# Antibody mutations against a putative pre-16S rRNA nuclease

Our target was a putative pre-16S rRNA nuclease from the Microgenomates group: MLLGIDYGLRNIGLAVSEGDFATPIGTVKVKNVKEALTAVSQIVSKWDISKIVVGVSEGKSKASALAFGTKLKSMLTLPLDYIDETLSSHEARTLRTKNRLEKDKEHAQAAAVILQRWLDSRSEI

We started from this Fv, numbered sequentially along each chain: VH: EVQLVESGGGLVQPGGSLRLSCAASGFDFDLYTMHWVRQAPGKGLEWVAATGSAFNTKTYADSVKGRFTISADTSKNTAYLQMNSLRAEDTAVYYCAREDDEYSLELGYWGQGTLVTVSS VL: DIQMTQSPSSLSASVGDRVTITCRASQSIYELLAWYQQKPGKAPKLLIYSASSLQSGVPSRFSGSRSGTDFTLTISSLQPEDFATYYCQQYGGLRTFGQGTKVEIK

Predicted structure:
């Protein structure tokens, strides 16, 4: 099972795949990096994750996503790749009407877009 | 105010052992990765080891792997470097360092260093 | 294992000069690179993180840039207090420092 992550300082979007299609599984609210790492570790165990994909975008959030991925690699000893998510927020926004519950789902859907982009890049000739 | 104070350096014979301590204050020790970085006299910086106290994750440079053990005691806000099978090339000033913040990896805080001399 | 090649190993410059120091990574490390300044008998001081971000309290004459695996520290107008040794450090994998660049007065 593969795990896609949309990392934010307060919200972690999550998606999984068995190999072909990414499916959003939820958003976790976190107060700090320790809670984020703990939450991902629990998901890795629960879903028997064998590979992680973390989205990165330009700007201030790129550095924190890269640092999070590095800390996660140290903790879990799993393969971890990054994927450029510059357009992933745009793709997620085209799916939903805006409200508080739909806004919470945006992180999980962004994680699914991130993971799907990685899956699609793998299958190109 | 963040403070890091190394201690435990000194003179030791080749093949000997020494334990360094890094007493930390002014932050939540449990949230950060602690690092050891050394500098041989007249030489550049060399990263040695790191430990994330909350997750007990430990990483080492190849030059010390199997001889050095990094650890932490969160009840004492102290990181340790146990150095065994010491060699002349381990002679250096040993710095304790902390990440700039919990979301980053760069080393924003450094101690004063403690000198370890490995000599017959 | 990620190697850092820092150049030059030393340079001589005058106050007011523009100084450029480079580090090259053996593989992609994204922006996961820092620059440190060290004066004799002192611990290193963080100048630049994430390749180009200026640490709080560091003068704006210091800047960092990235082009692929090439990283540059620039001091736009060298001051008397800038005579020191400078190190890059990658943190894309384990930690690796460059060999250092000693900046000396001409």
């Amino acid at each position: 099972m593969l795990l896609g992550i949309d990392y934010g300082l307060r919200n972690i979007g999550l998606a999984v795949s068995e190999g072909d299609f990414a499916t959003p599984i939820g958003t976790v609210k976190v107060k700090n990096v320790k809670e984020a790492l703990t939450a991902v570790s629990q998901i890795v165990s629960k879903w028997d994750i064998s590979k992680i994909v973390v989205g990165v975008s330009e700007g201030k959030s790129k550095a924190s996503a890269l640092a999070f991925g590095t800390k996660l690699k140290s903790m879990l000893t799993l393969p971890l790749d990054y994927i450029d998510e510059t357009l992933s927020s745009h793709e997620a926004r085209t799916l939903r009407t805006k409200n508080r519950l739909e806004k919470d789902k945006e992180h999980a859907q962004a994680a699914a877009v991130i993971l799907q982009r990685w899956l699609d890049s793998r299958s190109e000739i | 105010e963040v403070q890091l104070v190394e201690s435990g350096g000194g003179l030791v014979q080749p093949g000997g052992s020494l334990r360094l301590s890094c007493a930390a204050s002014g932050f939540d020790f449990d949230l950060y990765t602690m690092h050891w970085v050394r500098q041989a006299p007249g030489k550049g910086l060399e990263w040695v080891a790191a430990t994330g106290s909350a997750f007990n994750t430990k990483t080492y440079a190849d030059s010390v792997k199997g001889r050095f053990t990094i650890s932490a005691d969160t009840s004492k806000n102290t990181a340790y470097l146990q150095m065994n099978s010491l060699r002349a090339e381990d002679t250096a000033v040993y710095y304790c360092a902390r990440e700039d913040d919990e979301y980053s990896l760069e080393l924003g805080y450094w101690g004063q260093g403690t000198l370890v001399t490995v000599s017959s | 294992d990620i190697q850092m090649t820092q150049s030059p190993s030393s340079l001589s410059a005058s106050v007011g000069d523009r100084v450029t120091i480079t580090c090259r990574a053996s593989q992609s490390i994204y922006e996961l690179l820092a620059w440190y300044q060290q004066k004799p008998g002192k611990a290193p001081k963080l100048l630049i993180y994430s390749a180009s971000s200026l640490q709080s309290g560091v003068p704006s004459r210091f800047s960092g840039s990235r082009s692929g695996t090439d990283f540059t520290l620039t001091i736009s107008s060298l001051q008397p207090e800038d005579f020191a040794t400078y190190y890059c450090q990658q943190y894309g994998g384990l930690r690796t420092f460059g060999q250092g660049t000693k900046v000396e007065i001409k």

Every structure and outcome here is a computed prediction, unchecked by experiment.

## Mutant 1

We began with VH T57->H + VH D101->T + VL S50->N. T57 rested against target S74, D101 had no steady contact, and S50 grazed target A63.

These mutations rendered the binder more potent in the prediction, giving us a new parent sequence. H57 reached target M75 as well as S74, while the other positions gained nothing. The larger ring plausibly helped, though it was never tested alone.

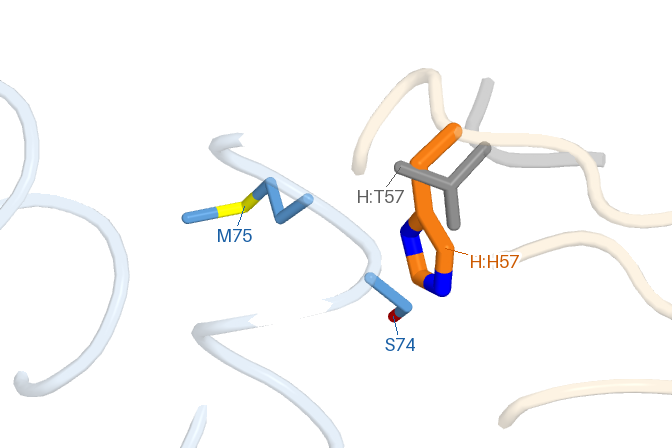
VH T57->H beside target S74 and M75, with old side chains gray, new ones orange and target residues blue. Dashes in these pictures mark polar contacts in a single prediction; the description keeps to bonds found in a majority of the models.

## Mutant 2

Next came VH F55->I + VH S104->P + VL L32->R. F55 lay against target L37, the S104 backbone hydrogen-bonded to target K71, and L32 touched target L66.

The computed verdict was a badly impaired binder, so we kept the parent sequence. No reliable pose emerged. Proline constrains the backbone and arginine puts charge against a leucine, so either could have been responsible.

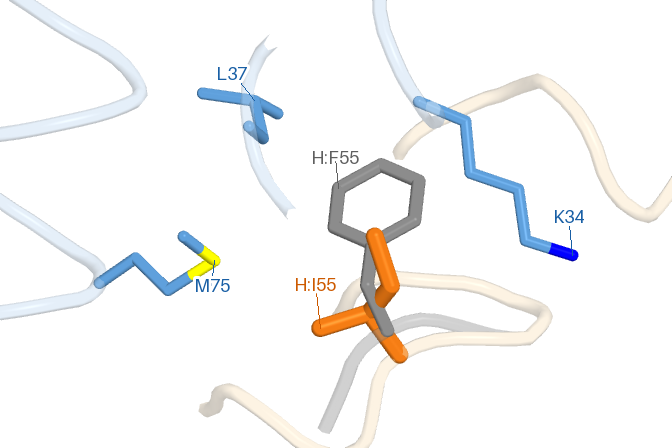
VH F55->I overlaid on the parent's pose, near target K34, L37 and M75.

## Mutant 3

Now take VH L31->N + VH S104->V + VL E31->Y. L31 touched target N32 and K34, S104 made its backbone bond, and E31 met target L66 and formed a salt bridge with target K62.

This combination likely disfavored complex formation and was dropped. V104 kept the bond and VH F55 gained target T38, but N31 only brushed its partners, and Y31 kept its packing without the salt bridge. Those losses probably outweighed the gain.

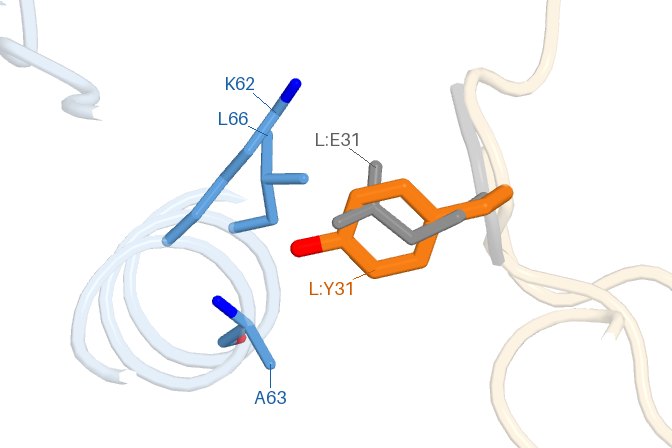
VL E31->Y with target K62, A63 and L66.

## Mutant 4

In VH F55->L + VL Y30->Q + VL L32->F, the old residues all made nonpolar contacts: F55 with target L37, Y30 with target L66 and Y82, and L32 with target L66.

In silico, affinity declined sharply relative to the parent sequence, which we retained. The complex could not be placed with confidence, leaving no contacts to explain why.

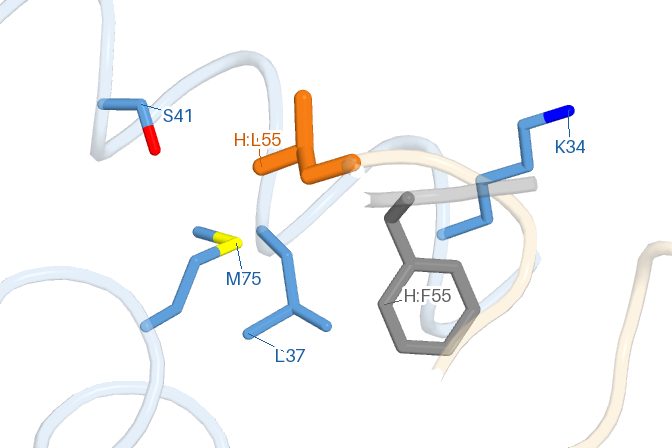
VH F55->L overlaid on the parent's pose, near target K34, L37, S41 and M75.

## Mutant 5

Then we had VH L31->Q + VH E102->P + VH S104->A. L31 leaned on target N32 and K34, E102 touched target V33, and both E102 and S104 made backbone hydrogen bonds to target K71.

The mutations rendered the binder far less potent by prediction and were discarded. Its placement was uncertain. Proline may have distorted CDR-H3 where it held K71, but that is only an inference.

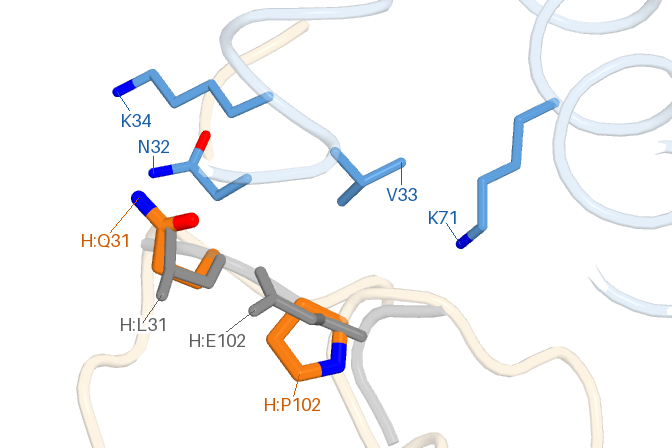
VH E102->P + VH L31->Q with target N32, V33, K34 and K71.

## Mutant 6

Consider a pair in CDR-H2, VH A54->S + VH F55->L. A54 sat against target K34, and F55 against target L37.

Our predicted verdict was an improved binder, which became the parent sequence. The S54 hydroxyl hydrogen-bonded to K34, while L55 nestled among target K34, L37 and M75, apparently a good fit for leucine. Notice that F55->L also appeared in mutant 4, which suggests that the VL mutations caused the trouble there.

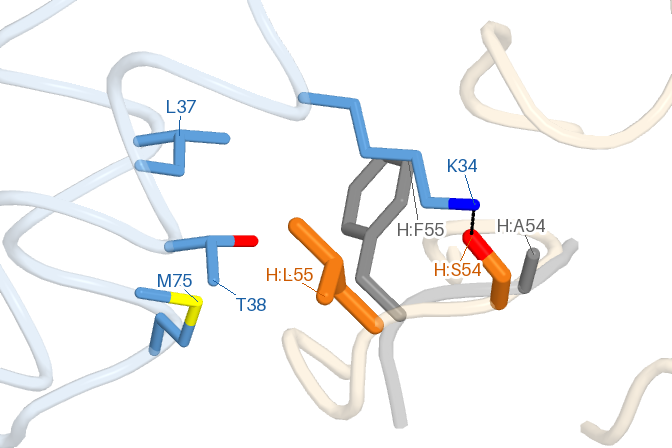
VH F55->L + VH A54->S with target K34, L37, T38 and M75.

## Mutant 7

The next pair was VH D30->V + VL L32->V. D30 only skimmed target K34, while L32 pressed against target L66.

Together they likely disfavored complex formation strongly, and the parent sequence stayed. We obtained no trustworthy pose. With arginine, phenylalanine and valine all appearing at VL 32 in poor mutants, leucine's shape may have mattered, although losing a negative charge near K34 could also have contributed.

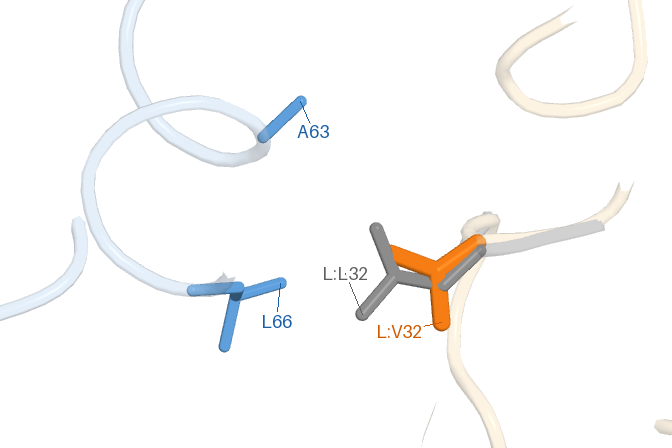
VL L32->V overlaid on the parent's pose, near target A63 and L66.

## Mutant 8

We turned to VH K58->T + VH L105->M + VL Y30->F. K58 grazed target S74, L105 lay along a target helix at A67, T70 and K71, and Y30 touched target K62 and L66.

Computed affinity fell far below that of the parent sequence, so nothing carried forward. Two of these swaps were conservative, yet no dependable complex formed in the model, and the cause remained unclear.

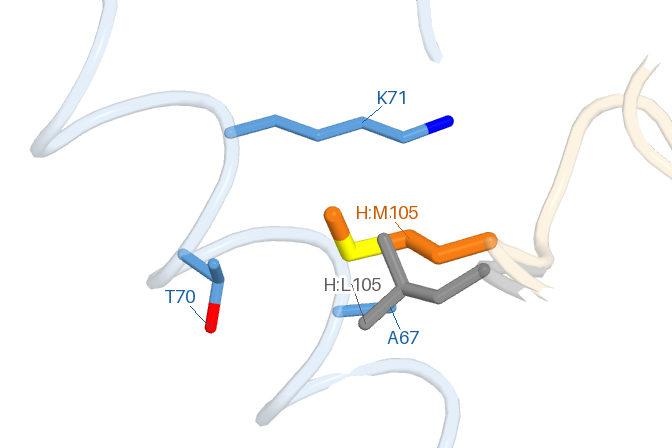
VH L105->M with target A67, T70 and K71.

## Mutant 9

Now look at VH S54->Y + VH H57->L + VH L105->S. S54 hydrogen-bonded to target K34, H57 bonded to target S74 and touched target M75, and L105 covered target A67, T70 and K71.

This set rendered the binder much less potent in the model and was left behind. Y54 lay against target K34 and T38, L57 kept only S74 packing, S105 kept only T70, and VH L55 lost K34. New backbone bonds, from VL Y91 to target T70 and VL G92 to target K73, apparently could not offset the lost packing and side-chain bonds.

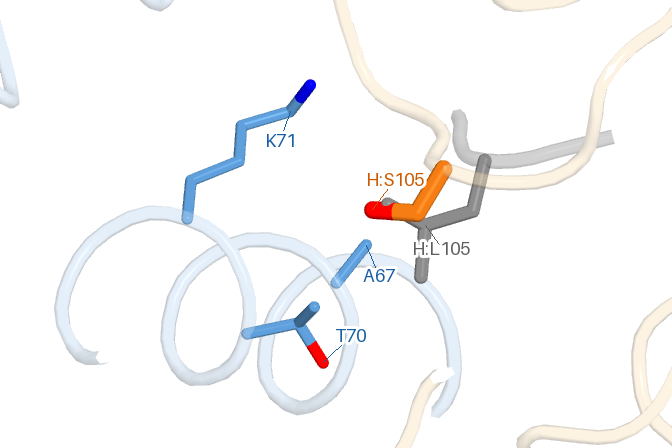
VH L105->S with target A67, T70 and K71.

## Mutant 10

Next was VH S53->L + VL N50->S + VL S53->T. Neither serine had a steady target contact, and N50 just brushed target A63.

The modelled verdict was an impaired binder, and the parent sequence stood. VH L53 reached target K34 and VH H57 bonded to the target S74 backbone. However, VH S54 lost its bond to K34, and VH L55 lost both K34 and target L37. The new leucine may have displaced its neighbors.

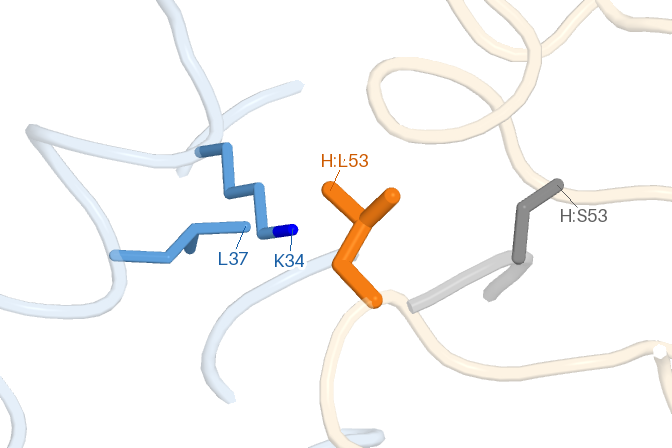
VH S53->L near target K34 and L37, with the earlier binder overlaid on the new pose.

## Mutant 11

That brought us to VH G52->F + VL Y30->K + VL R95->H. G52 and R95 had no steady target contacts, while Y30 lay against target K62 and L66.

These mutations likely favored complex formation, and they gave us the next parent sequence. F52 packed against target K34, where VH S54 traded its hydrogen bond for packing. K30 touched target L66 and Y82, VL E31 gained L66, and H95 made no steady contact. Lysine's long hydrocarbon stem can pack against a ring, so covering K34 plausibly helped.

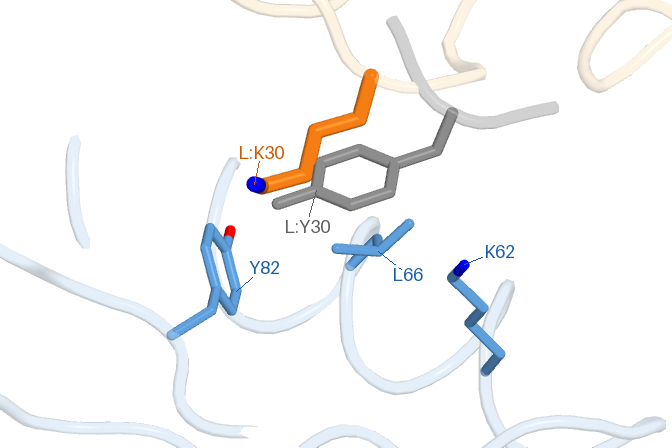
VL Y30->K with target K62, L66 and Y82.

## Mutant 12

We then had VH D100->K + VL G92->E + VL G93->D. Of the old residues, only G92 approached the target, grazing T70.

In silico, affinity improved over the parent sequence, and we carried all three mutations forward. E92 formed a salt bridge with target K73, while K100 and D93 had no steady partners. That charge pair was the most visible explanation, though it was not isolated.

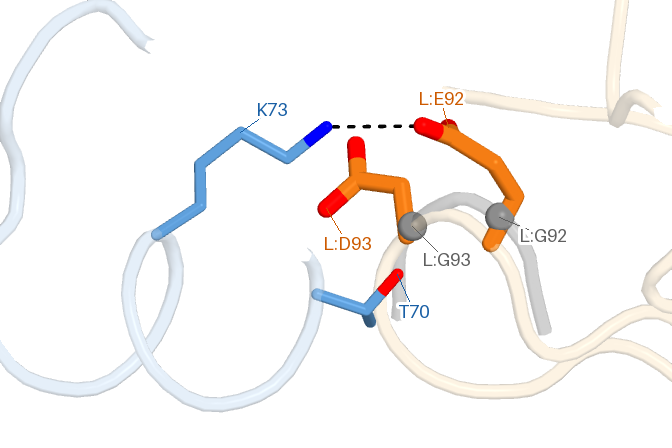
VL G92->E + VL G93->D with target T70 and K73.

## Mutant 13

Take VH L105->S + VL N50->I + VL E92->T. L105 spanned target A67, T70 and K71, N50 skimmed target A63, and E92 paired with target K73.

The mutations rendered the binder far less potent by prediction, so we kept the parent sequence. I50 settled against A63 and VH Y103 gained target S64, but S105 hardly reached the helix and the K73 salt bridge vanished. VH S104 also lost its bond to K71, VH L31 lost target K34, and VH E102 lost target N32. As in mutant 9, serine seemed too small to replace leucine.

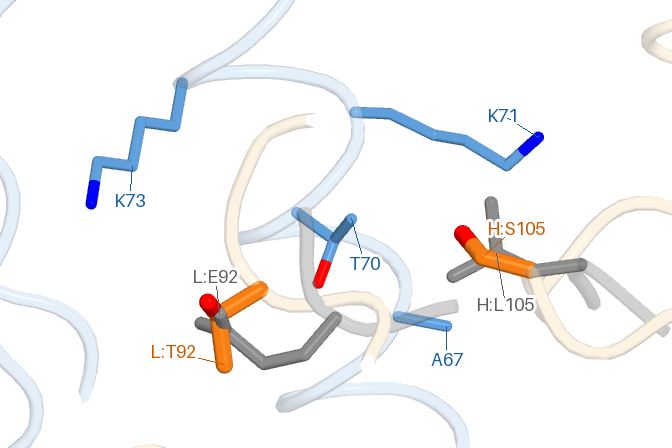
VH L105->S + VL E92->T with target A67, T70, K71 and K73.

## Mutant 14

Here we had VH D30->Y + VH E102->L + VL E92->T. D30 brushed target K34, and E92 paired with target K73. E102 touched target N32 and V33, bonded to the V33 backbone, and bonded through its own backbone to target K71.

The computed verdict was a severely impaired binder, which we set aside. The model found no convincing pose. Removing three negative charges from a binder facing a lysine-rich surface was a plausible cause.

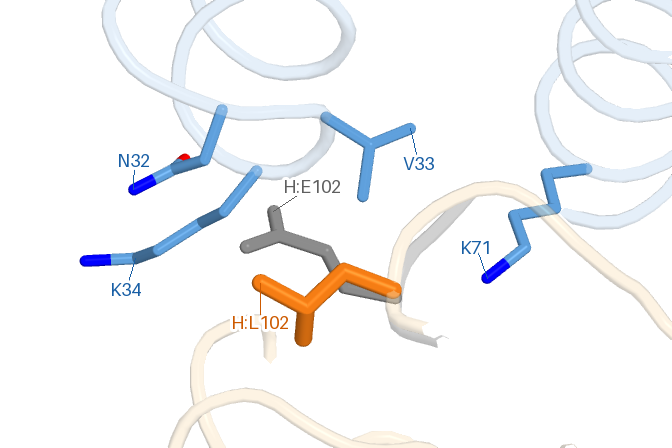
VH E102->L with target N32, V33, K34 and K71.

## What the predictions favored

The best design was mutant 12, which accumulated the mutations from mutants 1, 6, 11 and 12. It had a confident modelled interface and was predicted to bind far better than the start: VH: EVQLVESGGGLVQPGGSLRLSCAASGFDFDLYTMHWVRQAPGKGLEWVAATFSSLNHKTYADSVKGRFTISADTSKNTAYLQMNSLRAEDTAVYYCAREKTEYSLELGYWGQGTLVTVSS VL: DIQMTQSPSSLSASVGDRVTITCRASQSIKELLAWYQQKPGKAPKLLIYNASSLQSGVPSRFSGSRSGTDFTLTISSLQPEDFATYYCQQYEDLHTFGQGTKVEIK

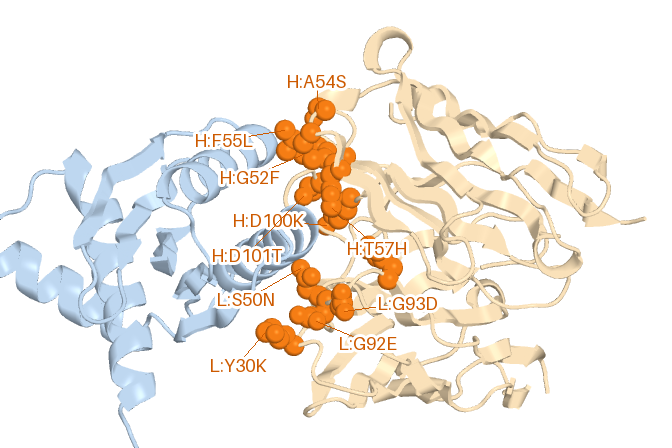
The whole final complex, with the target pale blue, the binder pale orange and side chains that differ from the start as orange spheres.

So what did this target want? Since mutations came in groups, the individual lessons are inferences. The predictions favored acidic partners for its lysines: VL E31 for K62, VH E99 for K71 and VL E92 for K73. Target K34 was instead covered by packing from VH L31, F52, S54 and L55, with F52 and L55 also reaching target L37, and VH H57 meeting target S74 and M75.

They favored leucine at VH 105 against target A67, T70 and K71, and at VL 32 against target L66, beside a VL 30 position that accepted tyrosine or lysine. In CDR-H3, VH E102 and S104 held target K71 through backbone bonds, while VH Y103 lay against target L9, N32 and V33.

The predictions argued against replacing those two leucines, putting proline at VH 102 or 104, crowding VH 53, or stripping away the acidic residues that faced this positively charged surface.